# Minibinder variants against a GCN5 family acetyltransferase

The target was a GCN5 family acetyltransferase from Pseudomonadota.

Target sequence: MSSNAPPSIQIRPPATPDEWDAAREIFREYGQSIRAALDSAAFDDEVAGLPGEYDEPRGGLVLAWIDGSLAGCCALRPLDAADYPNASEMKRLYVRRVFRGFGLGRQLTEAALDVARQCGYACVLLDTLDAMDAARALYADLGFEEIPPYYDSPLAGAHYLKADI

Starting binder sequence: SAEEAFHRLVRWALERARENPKFSPEFVRWLERILDAIENGGDVDAAIAGYSDPEEAERQLEAILGEFRRESQ

In silico complex, binder last:
Amino acid sequence: MSSNAPPSIQIRPPATPDEWDAAREIFREYGQSIRAALDSAAFDDEVAGLPGEYDEPRGGLVLAWIDGSLAGCCALRPLDAADYPNASEMKRLYVRRVFRGFGLGRQLTEAALDVARQCGYACVLLDTLDAMDAARALYADLGFEEIPPYYDSPLAGAHYLKADI
Amino acid sequence: SAEEAFHRLVRWALERARENPKFSPEFVRWLERILDAIENGGDVDAAIAGYSDPEEAERQLEAILGEFRRESQ
């Protein structure tokens, strides 16, 4: 890439083995960032098994690239929830520290919502921790509303949100 | 590197914002402060957080970043 060319931003699924390695790398960074709230063994299995539940045609995983550098990720999977028919779940929203505060979290969330619309889901659910107040403001702007926990054993300090799409 | 990519993005965004009067002078100065922090070893996180109207910053970022996404397809 020429140093005179404008930088690029791309938000797209991994397409090559190297890009799947990048997906595993950034998922591990996500895991480190939330270590206290994470079941490490289950998460390690999820990373090793990617795309796992995020696989097409019922799910999706997107990576954000800025000028060829990996900047963030987000993933979407089907959710079996009795109270929410035809639901999906957004997971693993993460922006690498150097890129935070520059709008990528919104871009990644919008990309995940687009995946959910393309798959035909009626709604997207997510959980978020109390320490993620900035993320909660973003979610409200995008149409997410607080709901009761949709897991049997909810995480302490987590909030649960839903957007109709 | 990620830091180099971010540096190039901020510099590019600043050039675009200076050239188009739809971007407010405050937005331009915000990008200038971020770039200065990057280049001179300042607190980049503090510079990013220093905008007076975060919703307005987000709208102007979306205008610039949306152009990138379409052109990068």

All structures and outcomes described here were predicted by computation, and none was measured in an experiment.

## Helix 1 and helix 4

Step 1 made the edit E3S in binder helix 1, where the glutamate had only grazed target V98. Computed binding went down, and the starting design was kept. The variant could not be placed on the target with confidence, and so marginal a contact did not explain the loss.

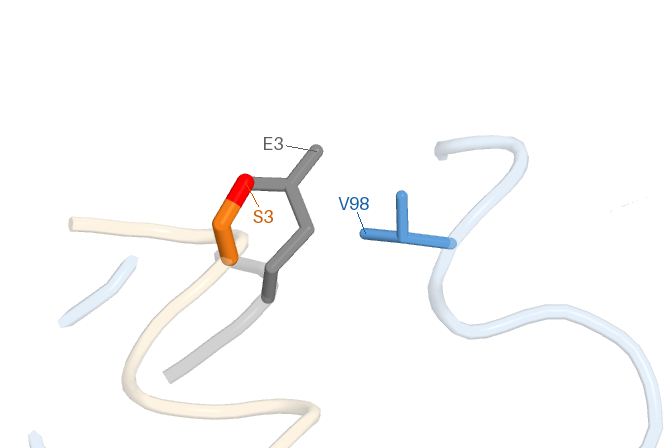
Close-up of E3S near target V98, with the old side chain in gray, the new one in orange and the target in blue. Here and below, any dashes link polar atoms that lie close in one sampled model; the text follows the consensus of the predictions, so the two can differ.

Step 2 combined E3L with A5R, replacing a helix 1 alanine that rested against target I66 and F99. The variant was a poorer predicted binder than the start. Its pose was uncertain; arginine may have been too bulky for the alanine's site, but the two edits could not be separated.

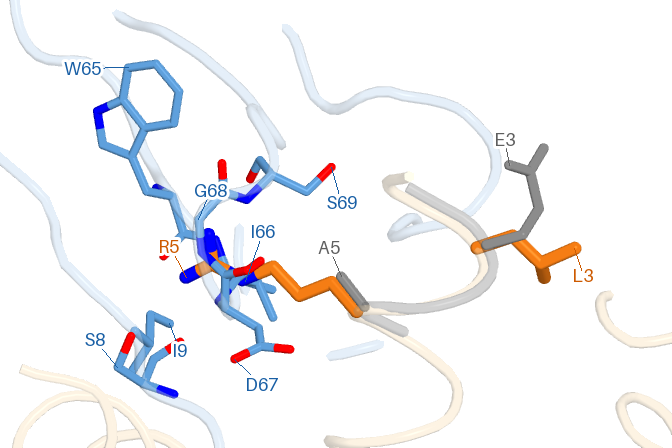
E3L and A5R, laid onto the earlier design's pose, near target I9, I66, D67 and S69.

Step 3 paired R8N in helix 1 with R69H in helix 4. Binder R8 had formed a salt bridge with target D67 and a hydrogen bond to the backbone of target A5, while binder R69 hydrogen-bonded to target Q107. The pair underperformed the start in silico. No reliable pose emerged, though the shorter side chains may have fallen short of their partners.

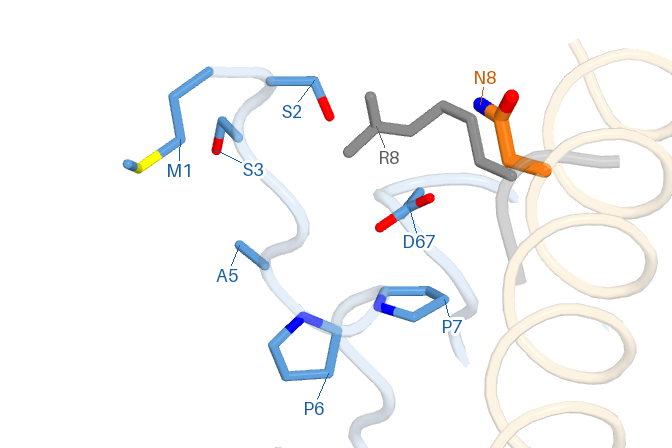
R8N beside target A5, P6, P7 and D67.

Step 4 introduced E62S in helix 4, where the glutamate had packed against target R106 and formed a salt bridge with it. The result was a large predicted gain, and this became the best design so far. Serine only brushed target R106, Q107 and E110, while binder A2, L9 and A13 gained contacts with target V98, I9 and F102, respectively. Removing a long acidic side chain near target E110 may have eased crowding or repulsion, letting the binder settle onto nonpolar surface.

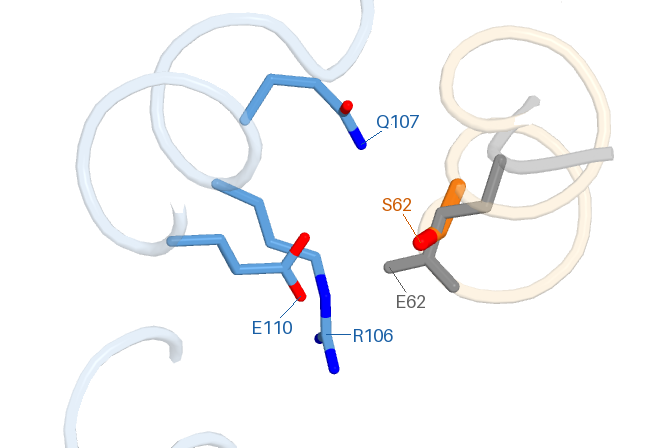
E62S with target R106, Q107 and E110.

Step 5 added E58H and R69Y to helix 4 of the E62S design. Binder E58 had lain against target R106, and binder R69 had touched target I11 and paired with target D114. Computed binding fell sharply, and neither edit was kept. Histidine made no stable contact, tyrosine retained only target I11, and binder L9 and I34 lost their packing on target I9 and F102. Losing charge complementarity at both sites could have contributed.

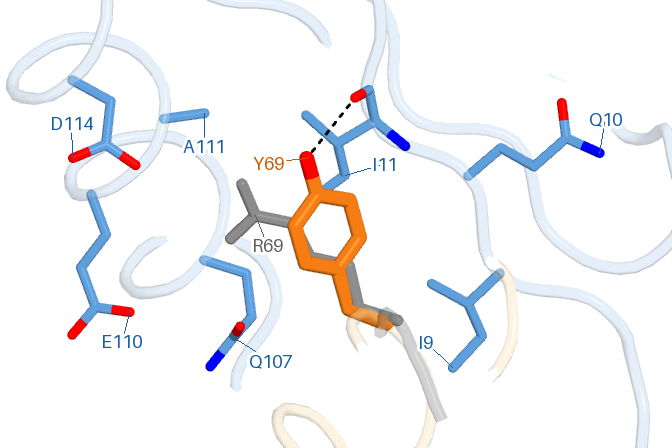
R69Y among target I11, Q107, E110 and D114.

Step 6 tried A5R, at the site facing target I66 and F99, together with Q73R at the binder's C-terminus, which had no lasting contact. The variant was inferior by the score to the best design so far. Binder R5 reached target D67, S69 and F99, hydrogen-bonding to the D67 backbone, and binder R73 formed a salt bridge with target D114. These additions may not have repaid the packing lost between position 5 and target I66, and between binder A2 and target V98.

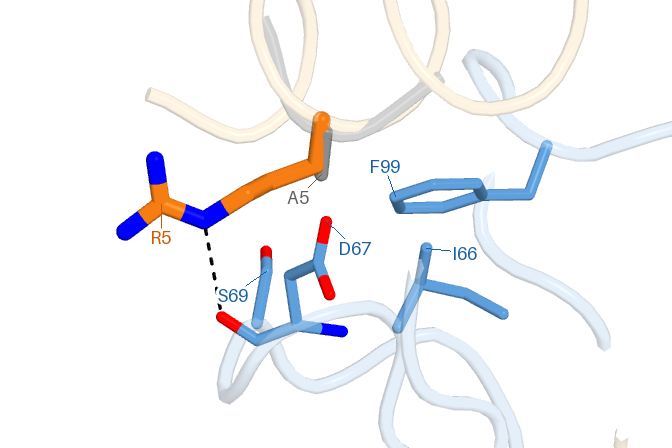
A5R with target I66, D67, S69 and F99.

## Around target I9 and F102

Step 7 made F68Y and S72A in helix 4, where the phenylalanine had packed against target I9 and the serine had hydrogen-bonded to its backbone. A predicted loss followed, and both edits were dropped. Tyrosine kept target I9, touched P6 and bonded to the P7 backbone, but alanine made no steady contact. Binder W30, I34 and I48 also came away from target G101 and F102. The missing serine hydroxyl was one plausible cause.

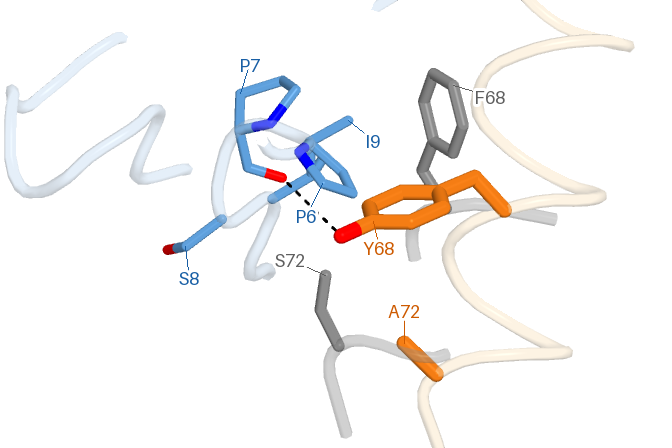
F68Y and S72A along target P6, P7, S8 and I9.

Step 8 combined V10L in helix 1 with I48L in helix 3, at positions that had touched target F102 and G101, respectively. The variant was a far poorer predicted binder than the E62S design and had no dependable pose. Both edits preserved hydrophobicity, suggesting that side-chain size or branching mattered beside this target loop.

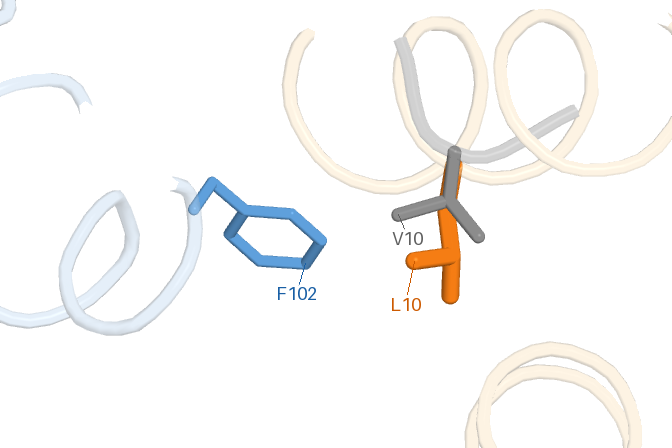
V10L next to target F102.

Step 9 paired V10I, again facing target F102, with S72V, at the serine bonded to the backbone of target I9. This pair greatly underperformed the best design so far in silico. Its placement was unresolved. Extra bulk at position 10, loss of the hydroxyl at position 72, or both could have been responsible.

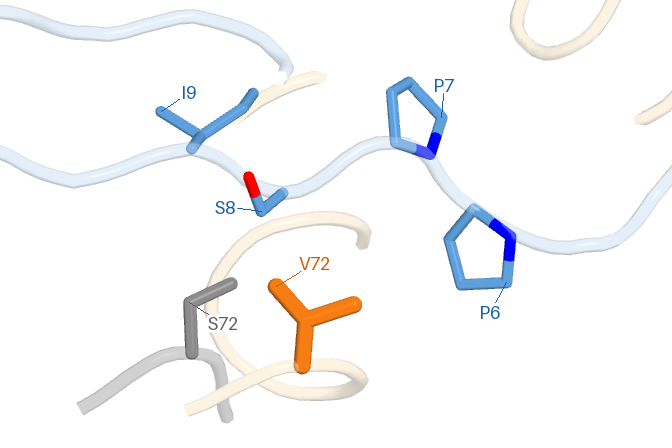
S72V near target P6, P7, S8 and I9.

Step 10 introduced I34E in helix 2, where isoleucine had packed against target F102. The predicted loss was large, so isoleucine stayed. Glutamate found no steady partner, and binder A2, W30 and I48 lost target V98, F102 and G101, despite new contacts from binder R8, R59 and S62. A charge was probably costly in the nonpolar cluster around the target's aromatic ring.

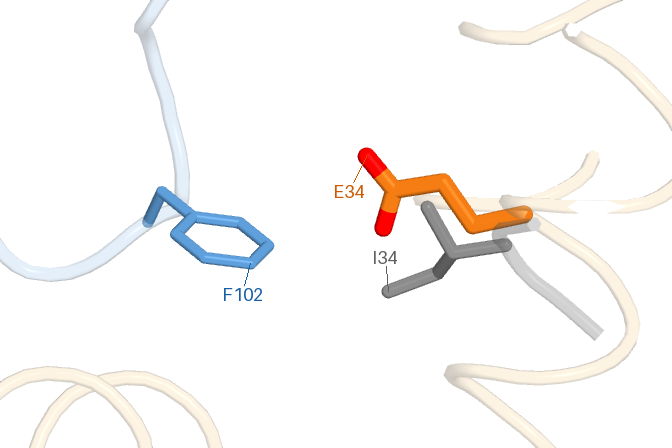
I34E next to target F102.

## The target's N-terminal segment and neighboring contacts

Step 11 made R8K in helix 1 and L61M in helix 4. The arginine had engaged target A5, P7 and D67, and the leucine had touched target F102. Computed binding went up, and both edits joined E62S in the best design so far. Lysine kept those partners and added a hydrogen bond to the backbone of target S2, while methionine stayed on F102. Binder W12 gained target N4 and A5, although binder A2 and L9 lost some packing. A closer fit to the target's N-terminus may have helped, but neither edit could be credited alone.

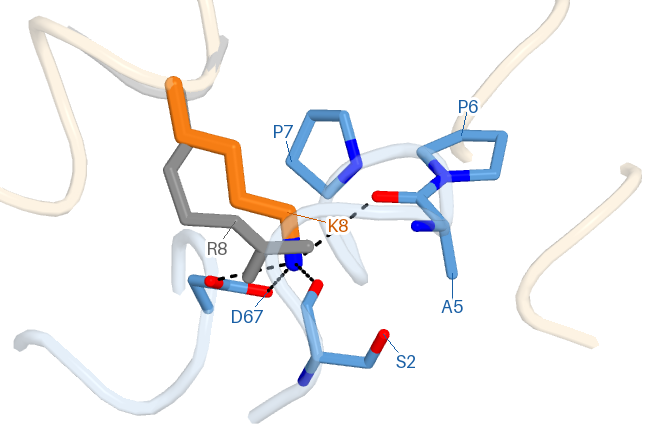
R8K with target S2, A5, P6, P7 and D67.

Step 12 tested E71I in helix 4, where glutamate had lightly touched target P6. Computed binding was essentially unchanged, and the edit was not retained. Isoleucine packed against the proline, a contact that apparently added little.

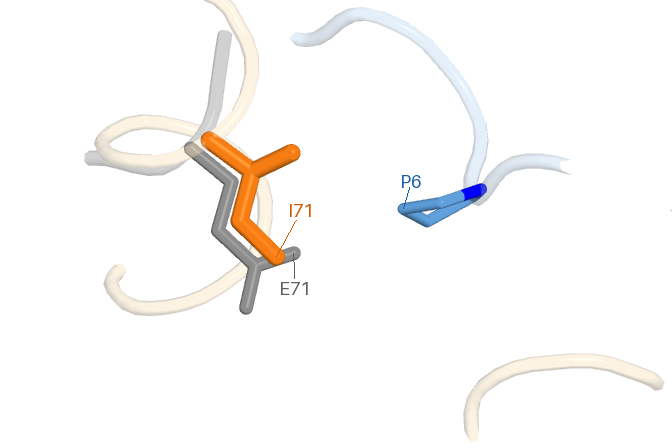
E71I beside target P6.

Step 13 combined F6R and W12H in helix 1. The phenylalanine had contacted target V98, F99 and F102; the tryptophan had lain along target N4 to P7 and bonded to the A5 backbone. The variant outperformed the best design so far in silico and replaced it. Histidine preserved the tryptophan's contacts, while arginine kept target V98 and F102 and hydrogen-bonded to the V98 backbone. Binder I48 gained target F102 as binder L31 lost it, and binder K8 lost its bond to target A5. Arginine's ability to pack with its stem and bond with its tip may have contributed, though the edits were not tested separately.

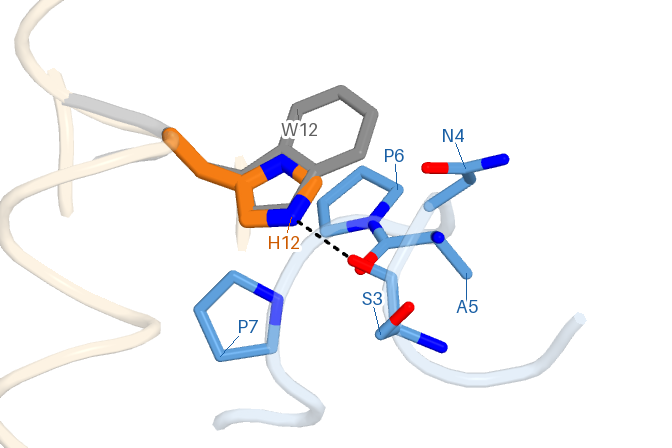
W12H along target S3, N4, A5, P6 and P7.

Step 14 paired K8F with L65V. The lysine had touched target P7 and paired with D67, and the helix 4 leucine had contacted target I9, G103, L104 and Q107. The variant was level by the score with the step 13 design, which was kept. Phenylalanine packed on target P7 and D67 without a salt bridge, and valine retained I9 and Q107. Unless the edits offset each other, position 8 seemed not to require a charge.

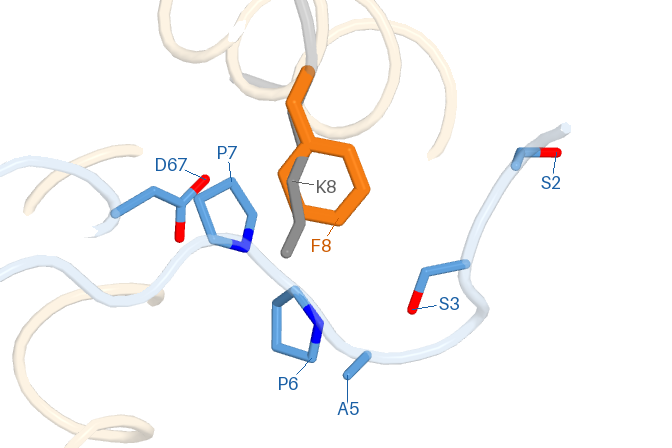
K8F near target A5, P6, P7 and D67.

Step 15 made F68Y alone, at a ring that now rested on target P6, P7 and I9. There was no clear predicted gain or loss, and phenylalanine stayed. Tyrosine had the same partners; binder K8 regained its bond to target A5, and binder L9 left target P7. This tolerance pointed to S72A as the likelier liability in step 7, although the surrounding sequence differed.

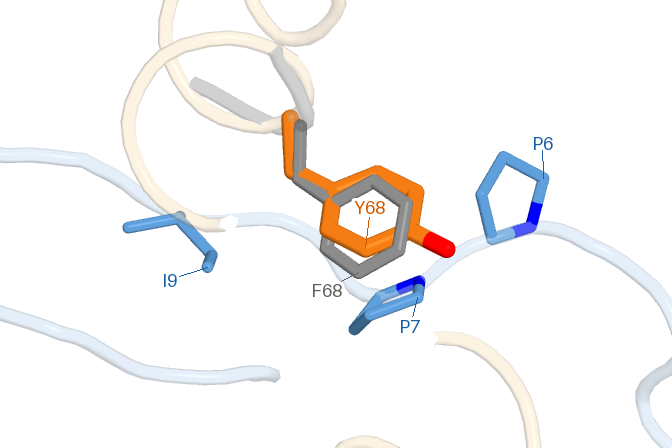
F68Y with target P6, P7 and I9.

## Charged contacts and the flanks of target F102

Step 16 introduced D45M in helix 3 and R59K in helix 4. The aspartate had formed a salt bridge with target R97, and the arginine had paired with target D141 while lying near the like-charged R106. The variant performed about as well in silico as the best design so far and was not adopted. The new side chains only skimmed target R97 and D141, so these salt bridges may have been worth little, or reduced repulsion may have balanced their loss.

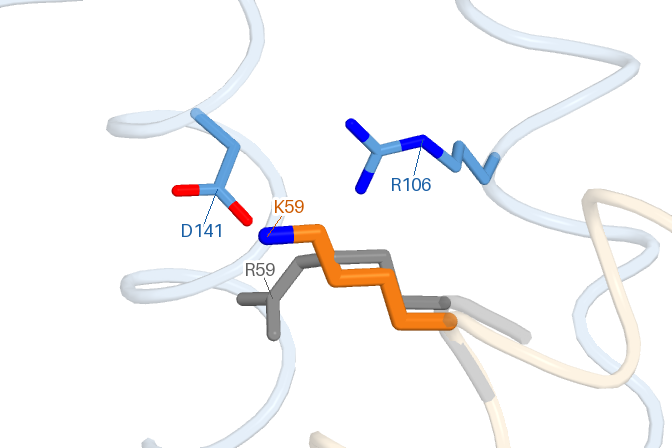
R59K with target R106 and D141.

Step 17 combined A2W in helix 1 with I48F in helix 3, at residues touching target F99 and F102, respectively. Computed binding held roughly steady, and neither edit was carried forward. The rings added target V98 and G101, and binder L9 gained target I66, but binder R6, I34 and L65 each lost packing. The larger residues appeared mainly to redistribute contacts.

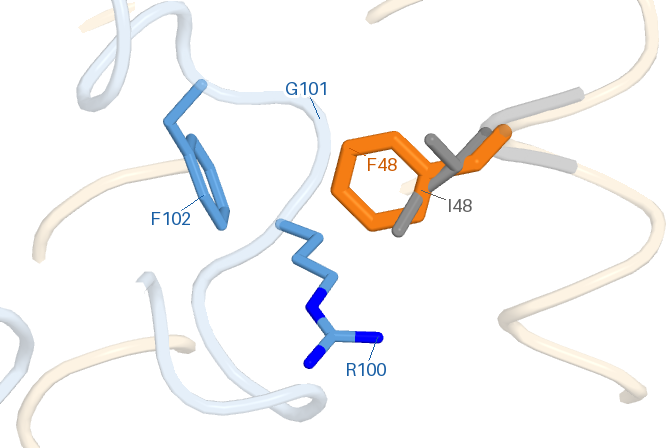
I48F beside target R100, G101 and F102.

Step 18 made K8R, at the lysine contacting target P7 and D67, and I34V, at the isoleucine against target F102. The variant was a comparable predicted binder, leaving the best design so far in place. Arginine kept the salt bridge and bonded to the backbone of target S3, A5 and P6, valine stayed on F102, and binder L9 lost target P7. Both edits probably preserved the chemistry that mattered.

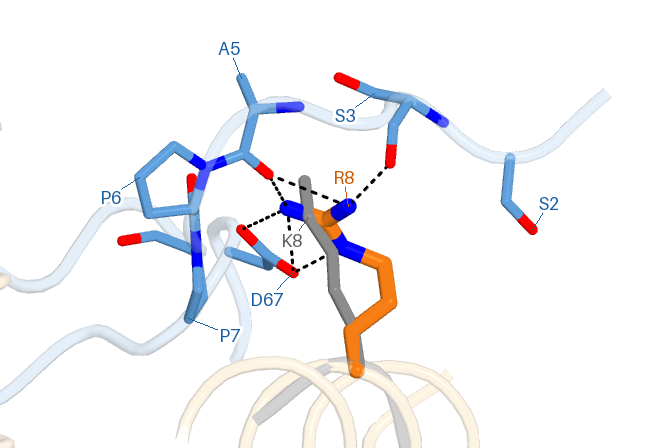
K8R with target S3, A5, P6 and D67.

## The interface as a whole

The best design overall came from step 13 and carried F6R, R8K, W12H, L61M and E62S. It was a far better predicted binder than the start, with a confidently modelled interface.

Final binder sequence: SAEEARHKLVRHALERARENPKFSPEFVRWLERILDAIENGGDVDAAIAGYSDPEEAERQMSAILGEFRRESQ

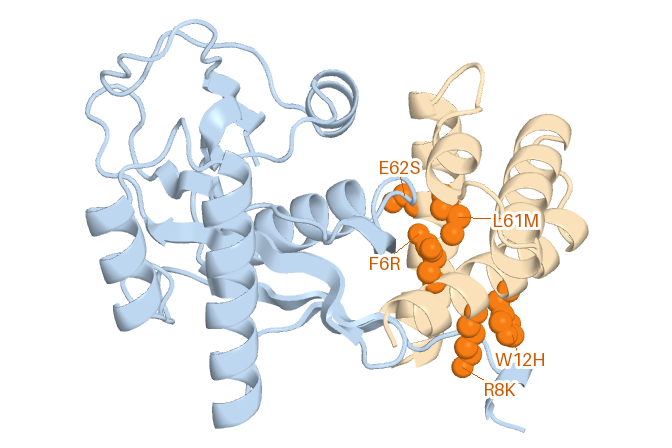
The final complex, with the target in pale blue, the binder in pale orange and the side chains that differ from the start as orange spheres.

The predictions favored a nonpolar cradle for target F102, formed by binder V10, I34, I48 and M61. Position 34 tolerated valine but not glutamate, and both variants that enlarged V10 fared much worse, each with a second edit. On helix 1, the favored set was a small alanine at position 5 against target I66 and F99, arginine at 6 reaching the V98 backbone, and histidine at 12 along the target's N-terminal segment. Position 8 accepted lysine, arginine or phenylalanine beside target D67.

On helix 4, the clearest predicted preference was for serine over glutamate at position 62, which in the final model hydrogen-bonded to target G103 and Q107. The predictions also supported an aliphatic residue at 65 and an aromatic ring at 68 against target I9 and, on evidence from paired edits only, keeping binder R69 and S72. They argued against placing an acid in the F102 cradle, crowding positions 5 and 10, and assuming that an extra salt bridge would improve computed binding.